# Mutations at the interface between a nanobody and CsgC

The target was CsgC from Alcaligenaceae, a protein associated with the assembly of bacterial curli fibres. The site lay across several β-strands and adjoining loops, where aromatic and aliphatic side chains mingled with charged ones.

Target sequence: MARTRQSRPFFFRSMAMMAADLNLQVWLDSGTGAQAGMIVPYVQSPDSRVIDYQLQAIRQGASGTSRITQSGTVDLPADRPTALTQFSLSLGADDQCRIELLLFSQGVQAGVYRFACPRSH

Starting nanobody (VHH) sequence: QVQLQESGGGLVQPGGSLRLSCAASGFILNVLITSWVRQAPGEGREWVSDILGLSGRTFYADSVKGRFTIARDNVKNTLYLLMDSLKSDDTAVYYCARPSMLYEGNVQTEYTHWGQGTQVTVSS

Folding the sequences together gives this model.
């Protein structure tokens, strides 16, 4: 799974702000061969906007648990891809691994995106 | 130390072709997006083209789509812009650019590494 359409936040009943549908495209660019395990998440927006992001990647396997937590703010130009961050994961064949990306626009959640970690072999 | 150096610009007639080069050197693997951006006299910067670092997917501004081709040679660590069917509106200084990589997170969306630029002039 590379993309999830934004859904309304369940917070609405608790007076939480409602997320807008920004029509964001979100995907992972991943390496092969010598770049195996390298991951760059991208976002593309039809409109120019500022986005905050929170990313967590968790890998669990026989060698233990790895956790990456990253956050930041990016300016998105209209209709072109913007890299959010860069990181590496080393995956064993039986490792469990998930990446979760939360996007916010002006403090309002704009989407939650979940990925299986890319595997190179 | 990241360095970017553009070359290949010049004076060309409308309908002509040029190939721009951007030689890159530095300590960071080229896994992030790299771009060509241009600036005509008295105007702001205009994005031209992107190439993603890992997959090599390419993106183009509508104004150059079908006429320009971005390419990369990872062995030479060099970015190219092949420009065909040049028009007077393509006259500009052309820059290659990339965002910096920040430890623990943020990749700047504004370009923080720029070359010096190479002038392309298309005149009849």

All complexes were modelled, and all binding outcomes were predicted from those models rather than measured. Residues are numbered sequentially along each chain, not by an antibody scheme.

At the start, the binder's CDR1 lay against target M38, V40 and Y42. CDR2 covered target W27 and D29 and reached the loop bearing R80 and P81, while CDR3 met target Y53, V74 and L84 to Q86. Each mutant was made from, and compared with, the current lead, the best design up to that point.

## L54→S

Binding after L54→S was predicted to be greatly reduced. This CDR2 leucine had rested against target D29, S30, G31, Q35, M38 and V40, with a backbone hydrogen bond to D29. Serine could in principle keep that bond, but the mutant could not be placed reliably on the target, probably because too much nonpolar surface was lost. The starting design remained the current lead.

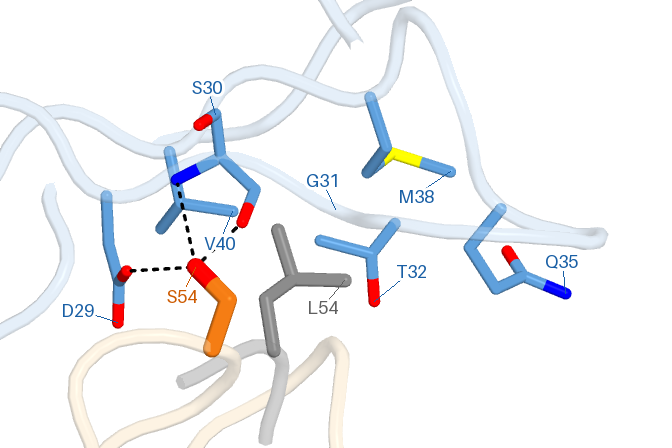
L54→S, with the old side chain in gray, the new one in orange, and target D29, S30, G31, Q35, M38 and V40 in blue. The close-ups each come from a single predicted structure, whose polar contacts are dashed; only those that persist from model to model count as bonds in the text.

## I33→A/Q108→R

The next mutant carried I33→A/Q108→R, and its predicted affinity improved. In CDR1, I33 had contacted target Y42 and P81 and made a backbone hydrogen bond to Y42, whereas alanine only grazed Y42. CDR3 position 108 had no stable partner before or after.

Elsewhere, binder V31 gained contact with target V40 and binder R57 with target W27, while binder L52 left target P81 and binder D62 approached the like-charged target D79. The smaller residue may have let the loops settle differently, but neither mutation could be credited alone. Both were carried forward.

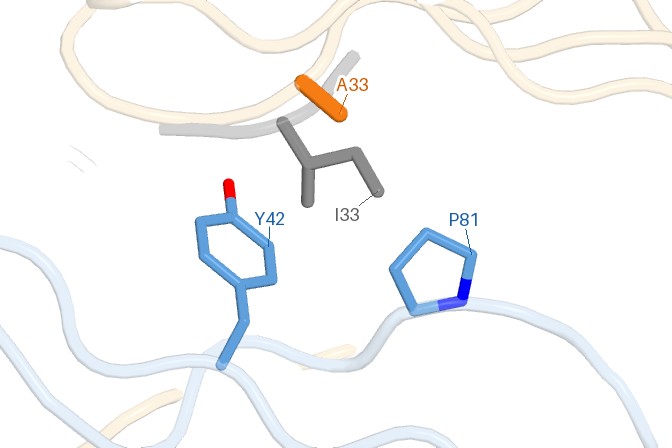
I33→A beside target Y42 and P81.

## L54→T

When L54→T was applied, the hold on the target was expected to weaken sharply. The CDR2 leucine's contacts now also included target I39, but with threonine no dependable complex emerged. Like serine, threonine is shorter and more polar than leucine, and its extra methyl group apparently did not make up the difference.

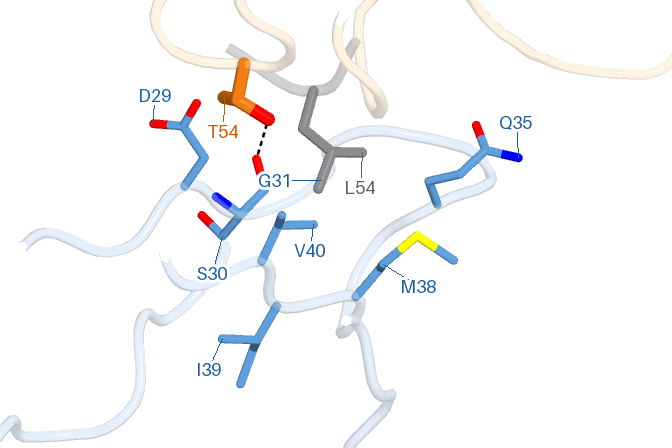
L54→T among target D29, Q35, M38, I39 and V40.

## L32→I/L52→Y

Predicted binding after L32→I/L52→Y fell steeply. L32 in CDR1 had only brushed target V40, Y42 and A83, while L52 in CDR2 had nestled against target W27, D29 and Y42. The mutant had no well-defined binding mode. A tyrosine ring may have crowded the target's aromatic residues, although the β-branched isoleucine could also have disturbed CDR1.

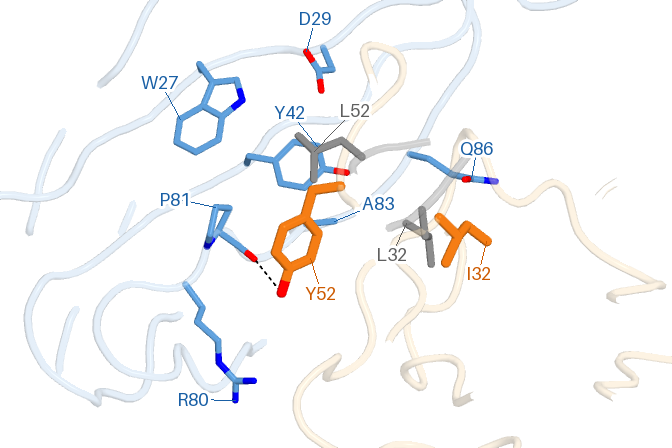
L32→I/L52→Y with target W27, D29, Y42 and A83.

## A33→N/R57→Y

A33→N/R57→Y came next, and computed affinity worsened greatly. In CDR1, asparagine restored close contact and a backbone hydrogen bond with target Y42. In CDR2, tyrosine failed to keep the arginine's contact with target W27.

The binder also shifted. Its M101 reached target T85, but its V31 left target V40 and Q86, and its D50 lost a salt bridge to target R80. These losses probably outweighed the local gains, and the current lead was kept.

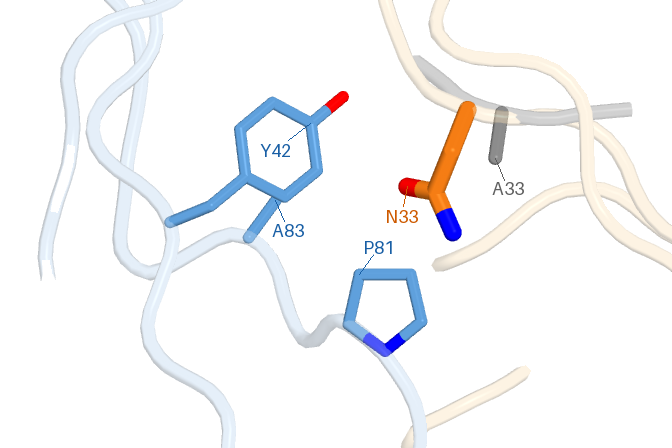
A33→N near target Y42, P81 and A83.

## N106→G/R108→Q

With N106→G/R108→Q in CDR3, association with the target was expected to weaken. N106 had lightly touched target Y53, and glycine formed a backbone hydrogen bond to it. Position 108, returned to its original glutamine, lacked a lasting contact in either form. The contacts did not explain the decline, though glycine may have made the loop more flexible and costlier to order.

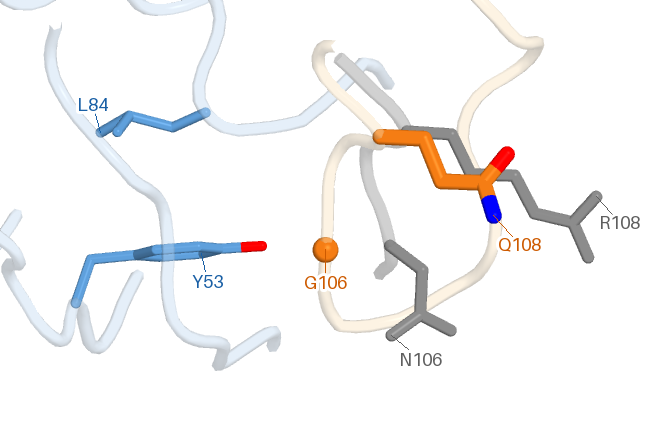
N106→G/R108→Q with target Y53 and L84.

## D50→F/F59→P

Binding after D50→F/F59→P was predicted to be far weaker. In CDR2, D50 had paired with target R80, and F59 had lain against target W27 and P81. The mutations removed the charge from one position and the aromatic ring from the other, and proline may also have strained the backbone. No credible complex remained in which to separate these effects.

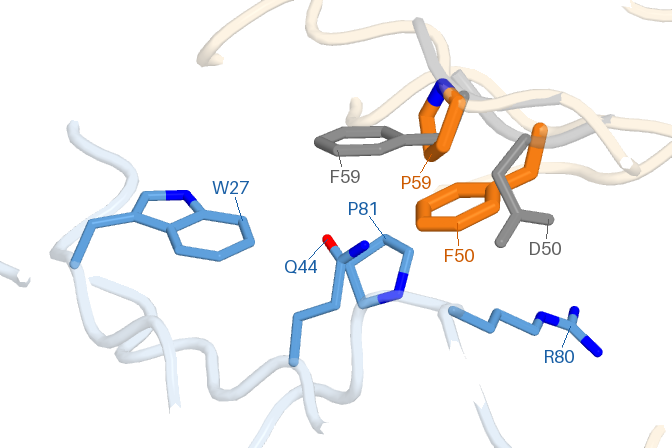
D50→F/F59→P laid onto the current lead's pose, with target W27, Q44, R80 and P81.

## V31→K/D50→S

Another mutant combined V31→K/D50→S, and its modelled affinity dropped sharply. V31 in CDR1 had touched target M38, V40 and Q86, a partly nonpolar patch that seemed ill suited to a long, charged lysine. Serine at CDR2 position 50 could not replace the salt bridge to target R80. Either change might explain why the binder found no settled position.

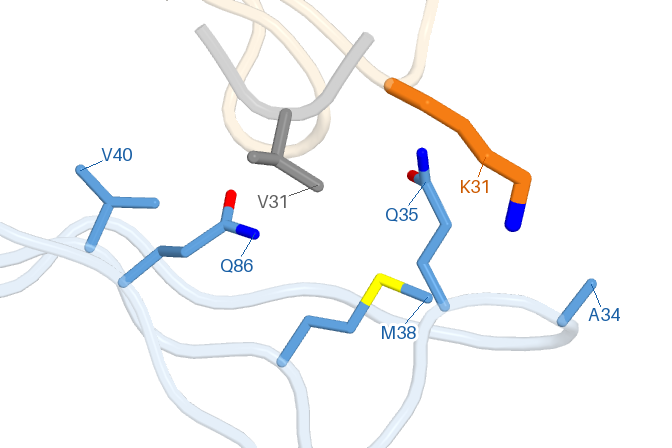
V31→K superimposed on the current lead's pose, near target M38, V40 and Q86.

## L54→H/V107→H

When L54→H/V107→H was introduced, the interaction was expected to weaken severely. Binder L54 had covered the target patch around M38, and V107 in CDR3 had met target A83, L84 and T85. The mutant's placement was uncertain. Rigid, polar imidazole rings plausibly fitted worse than aliphatic side chains at one or both sites.

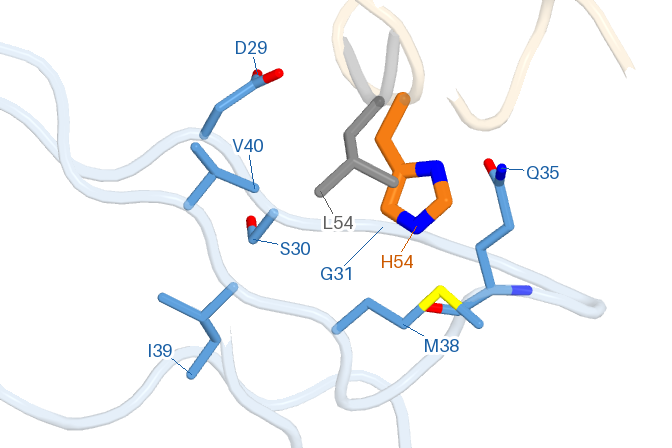
L54→H laid onto the current lead's pose, among target D29, Q35, M38, I39 and V40.

## D50→K/L52→P

Computed binding after D50→K/L52→P was greatly reduced. Lysine put a positive charge where the binder's aspartate had faced target R80, inviting repulsion. Proline removed the leucine that had met target W27, D29 and Y42, and may have distorted CDR2. The model offered no reliable arrangement, and neither mutation could be singled out.

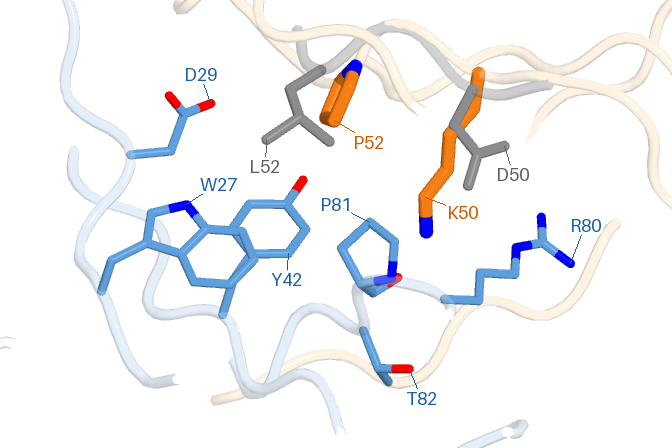
D50→K/L52→P overlaid on the current lead's pose, with target W27, D29, Y42 and R80.

## F59→M

F59→M was tried alone, and predicted affinity worsened greatly. The CDR2 phenylalanine had leaned against target W27 and P81, whereas the methionine mutant had no clear docking position. Hydrophobicity alone therefore seemed insufficient. Tryptophan and proline both pair well with a flat aromatic ring, which a flexible thioether imitates poorly.

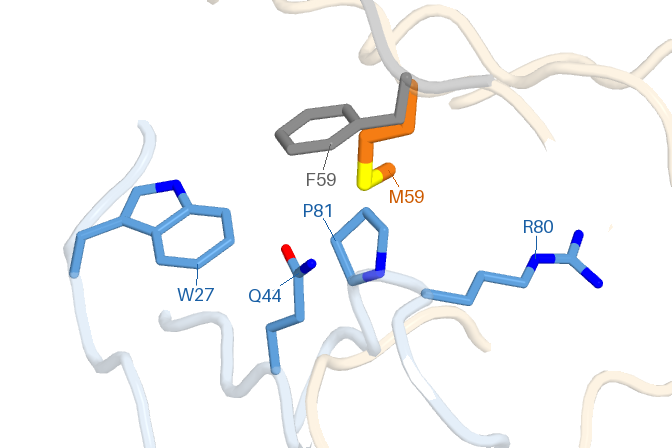
F59→M laid onto the current lead's pose, beside target W27, Q44, R80 and P81.

## S35→D/G53→Q

With S35→D/G53→Q applied, the hold on the target was expected to become far weaker. S35 in CDR1 had hydrogen-bonded to target R80, and G53 in CDR2 had skimmed target D29 and Q35. Although aspartate might have attracted the arginine, no convincing complex formed. A second acid near binder D50 may have been unfavorable, or glutamine may not have fitted where glycine had.

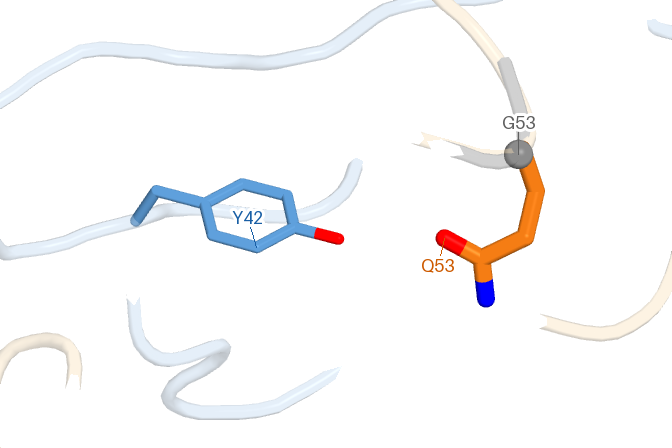
G53→Q superimposed on the current lead's pose, with target Y42.

## L32→I/L54→Y

Binding after L32→I/L54→Y was predicted to fall steeply. Binder L32 had made only glancing contacts, while L54 had fitted closely against target D29 to G31 and M38 to V40. The mutant could not be positioned with confidence. Tyrosine was perhaps too bulky for that patch, although a cost from the CDR1 mutation could not be excluded.

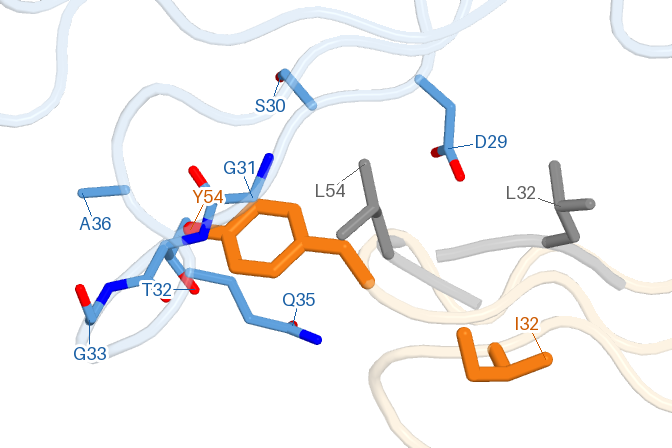
L32→I/L54→Y laid onto the current lead's pose, with target D29 to G33, Q35 and A36.

## D50→N/R57→N

The following mutant bore D50→N/R57→N in CDR2, and its computed affinity was far lower. Asparagine kept roughly the shape of binder D50 but lacked the charge that had paired with target R80. At position 57 it shortened the side chain that had reached target W27. The binding mode became uncertain, and either loss could have been responsible.

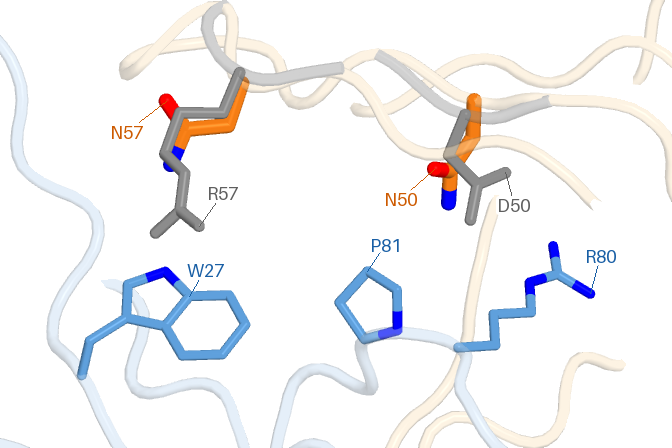
D50→N/R57→N overlaid on the current lead's pose, with target W27, R80 and P81.

## R57→Y

When R57→Y was applied by itself, binding was expected to weaken sharply. The CDR2 arginine had lain against target W27, and without it the complex was poorly defined. Arginine's flexible chain and cationic tip may have suited the indole ring better than a rigid phenol. This mutation could thus have accounted for the earlier result with A33→N/R57→Y. The current lead still carried only I33→A/Q108→R.

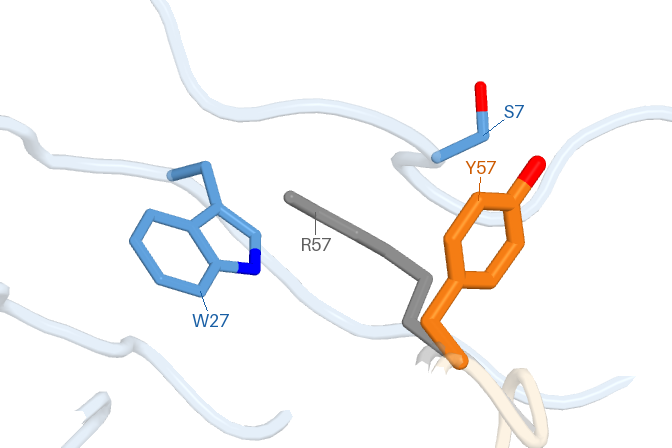
R57→Y with target S7 and W27.

## L102→F

Predicted binding after L102→F improved. The CDR3 leucine had contacted target Q86, yet phenylalanine found no consistent partner. Instead, binder M101 gained contact with target T85, binder Y103 hydrogen-bonded to target Y53, and binder R108 hydrogen-bonded to the backbone of target A83.

Binder R57 lost its contact with target W27, so that contact alone may not explain the cost of replacing the arginine. The benefit of phenylalanine appeared indirect, perhaps through a reshaped CDR3. This mutant became the current lead.

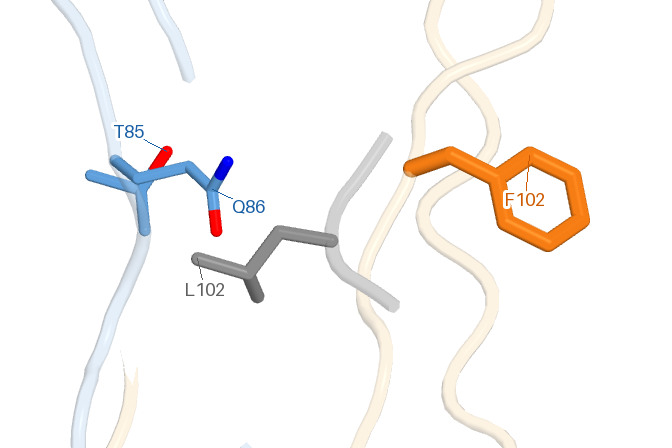
L102→F with target T85 and Q86.

## S35→G/M101→L

S35→G/M101→L was then added, and modelled affinity improved. Glycine in CDR1 gave up the serine's hydrogen bond to target R80. In CDR3, methionine had contacted target A83, L84 and T85, whereas leucine kept only T85.

However, binder A33 gained close contact and a backbone hydrogen bond with target Y42, and binder Y103 hydrogen-bonded to the backbone of target S71. The more compact residues may have let their neighbors seat better, though their separate contributions were unknown. Both mutations were kept.

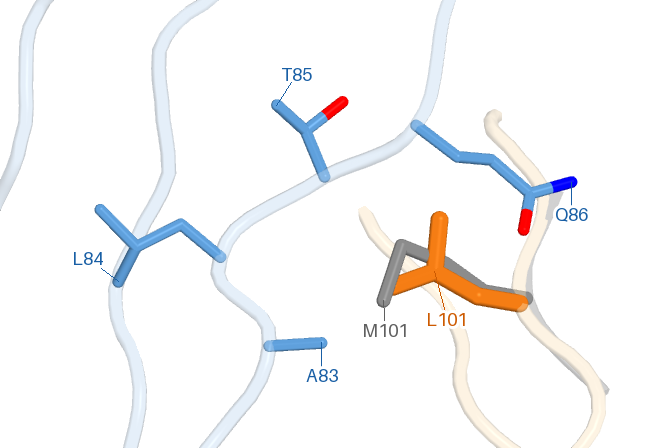
M101→L beside target A83, L84, T85 and Q86.

## The final lead

The best design overall carried I33→A/S35→G/M101→L/L102→F/Q108→R. It was predicted to bind far better than the starting nanobody, and its interface was modelled with confidence.

Final sequence: QVQLQESGGGLVQPGGSLRLSCAASGFILNVLATGWVRQAPGEGREWVSDILGLSGRTFYADSVKGRFTIARDNVKNTLYLLMDSLKSDDTAVYYCARPSLFYEGNVRTEYTHWGQGTQVTVSS

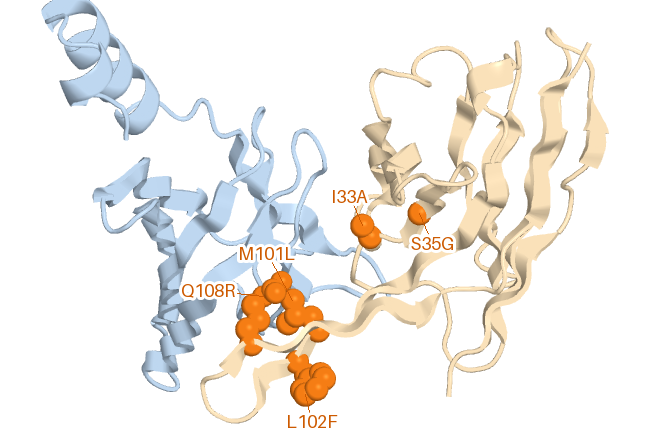
The whole final complex, with the target in pale blue, the binder in pale orange and side chains that differ from the start as orange spheres.

## What the target wanted from a binder

The predictions favored leaving CDR2 intact. That meant leucine at binder position 54 against the target patch around D29 and M38, and an aromatic ring at 59 against target W27 and P81. Arginine was preferred to tyrosine at 57. Paired mutations also pointed, less directly, to an acid at 50 opposite target R80 and leucine at 52 beside target W27 and Y42. Binder S55, never varied, kept its hydrogen bonding to target D29.

The predicted gains came in CDR1 and CDR3. The favored combination had small residues at binder positions 33 and 35, leucine at 101 and phenylalanine at 102. In that setting, binder Y103 hydrogen-bonded to target Y53 and the S71 backbone, and binder R108 to the backbone of target A83 and L84. Among the retained mutations, only L102→F was tested alone.

The predictions argued against short polar residues at binder position 54, methionine at 59 and tyrosine at 57. On the evidence of paired mutations, they also disfavored rings at 54, proline in CDR2 and any loss of the negative charge facing target R80.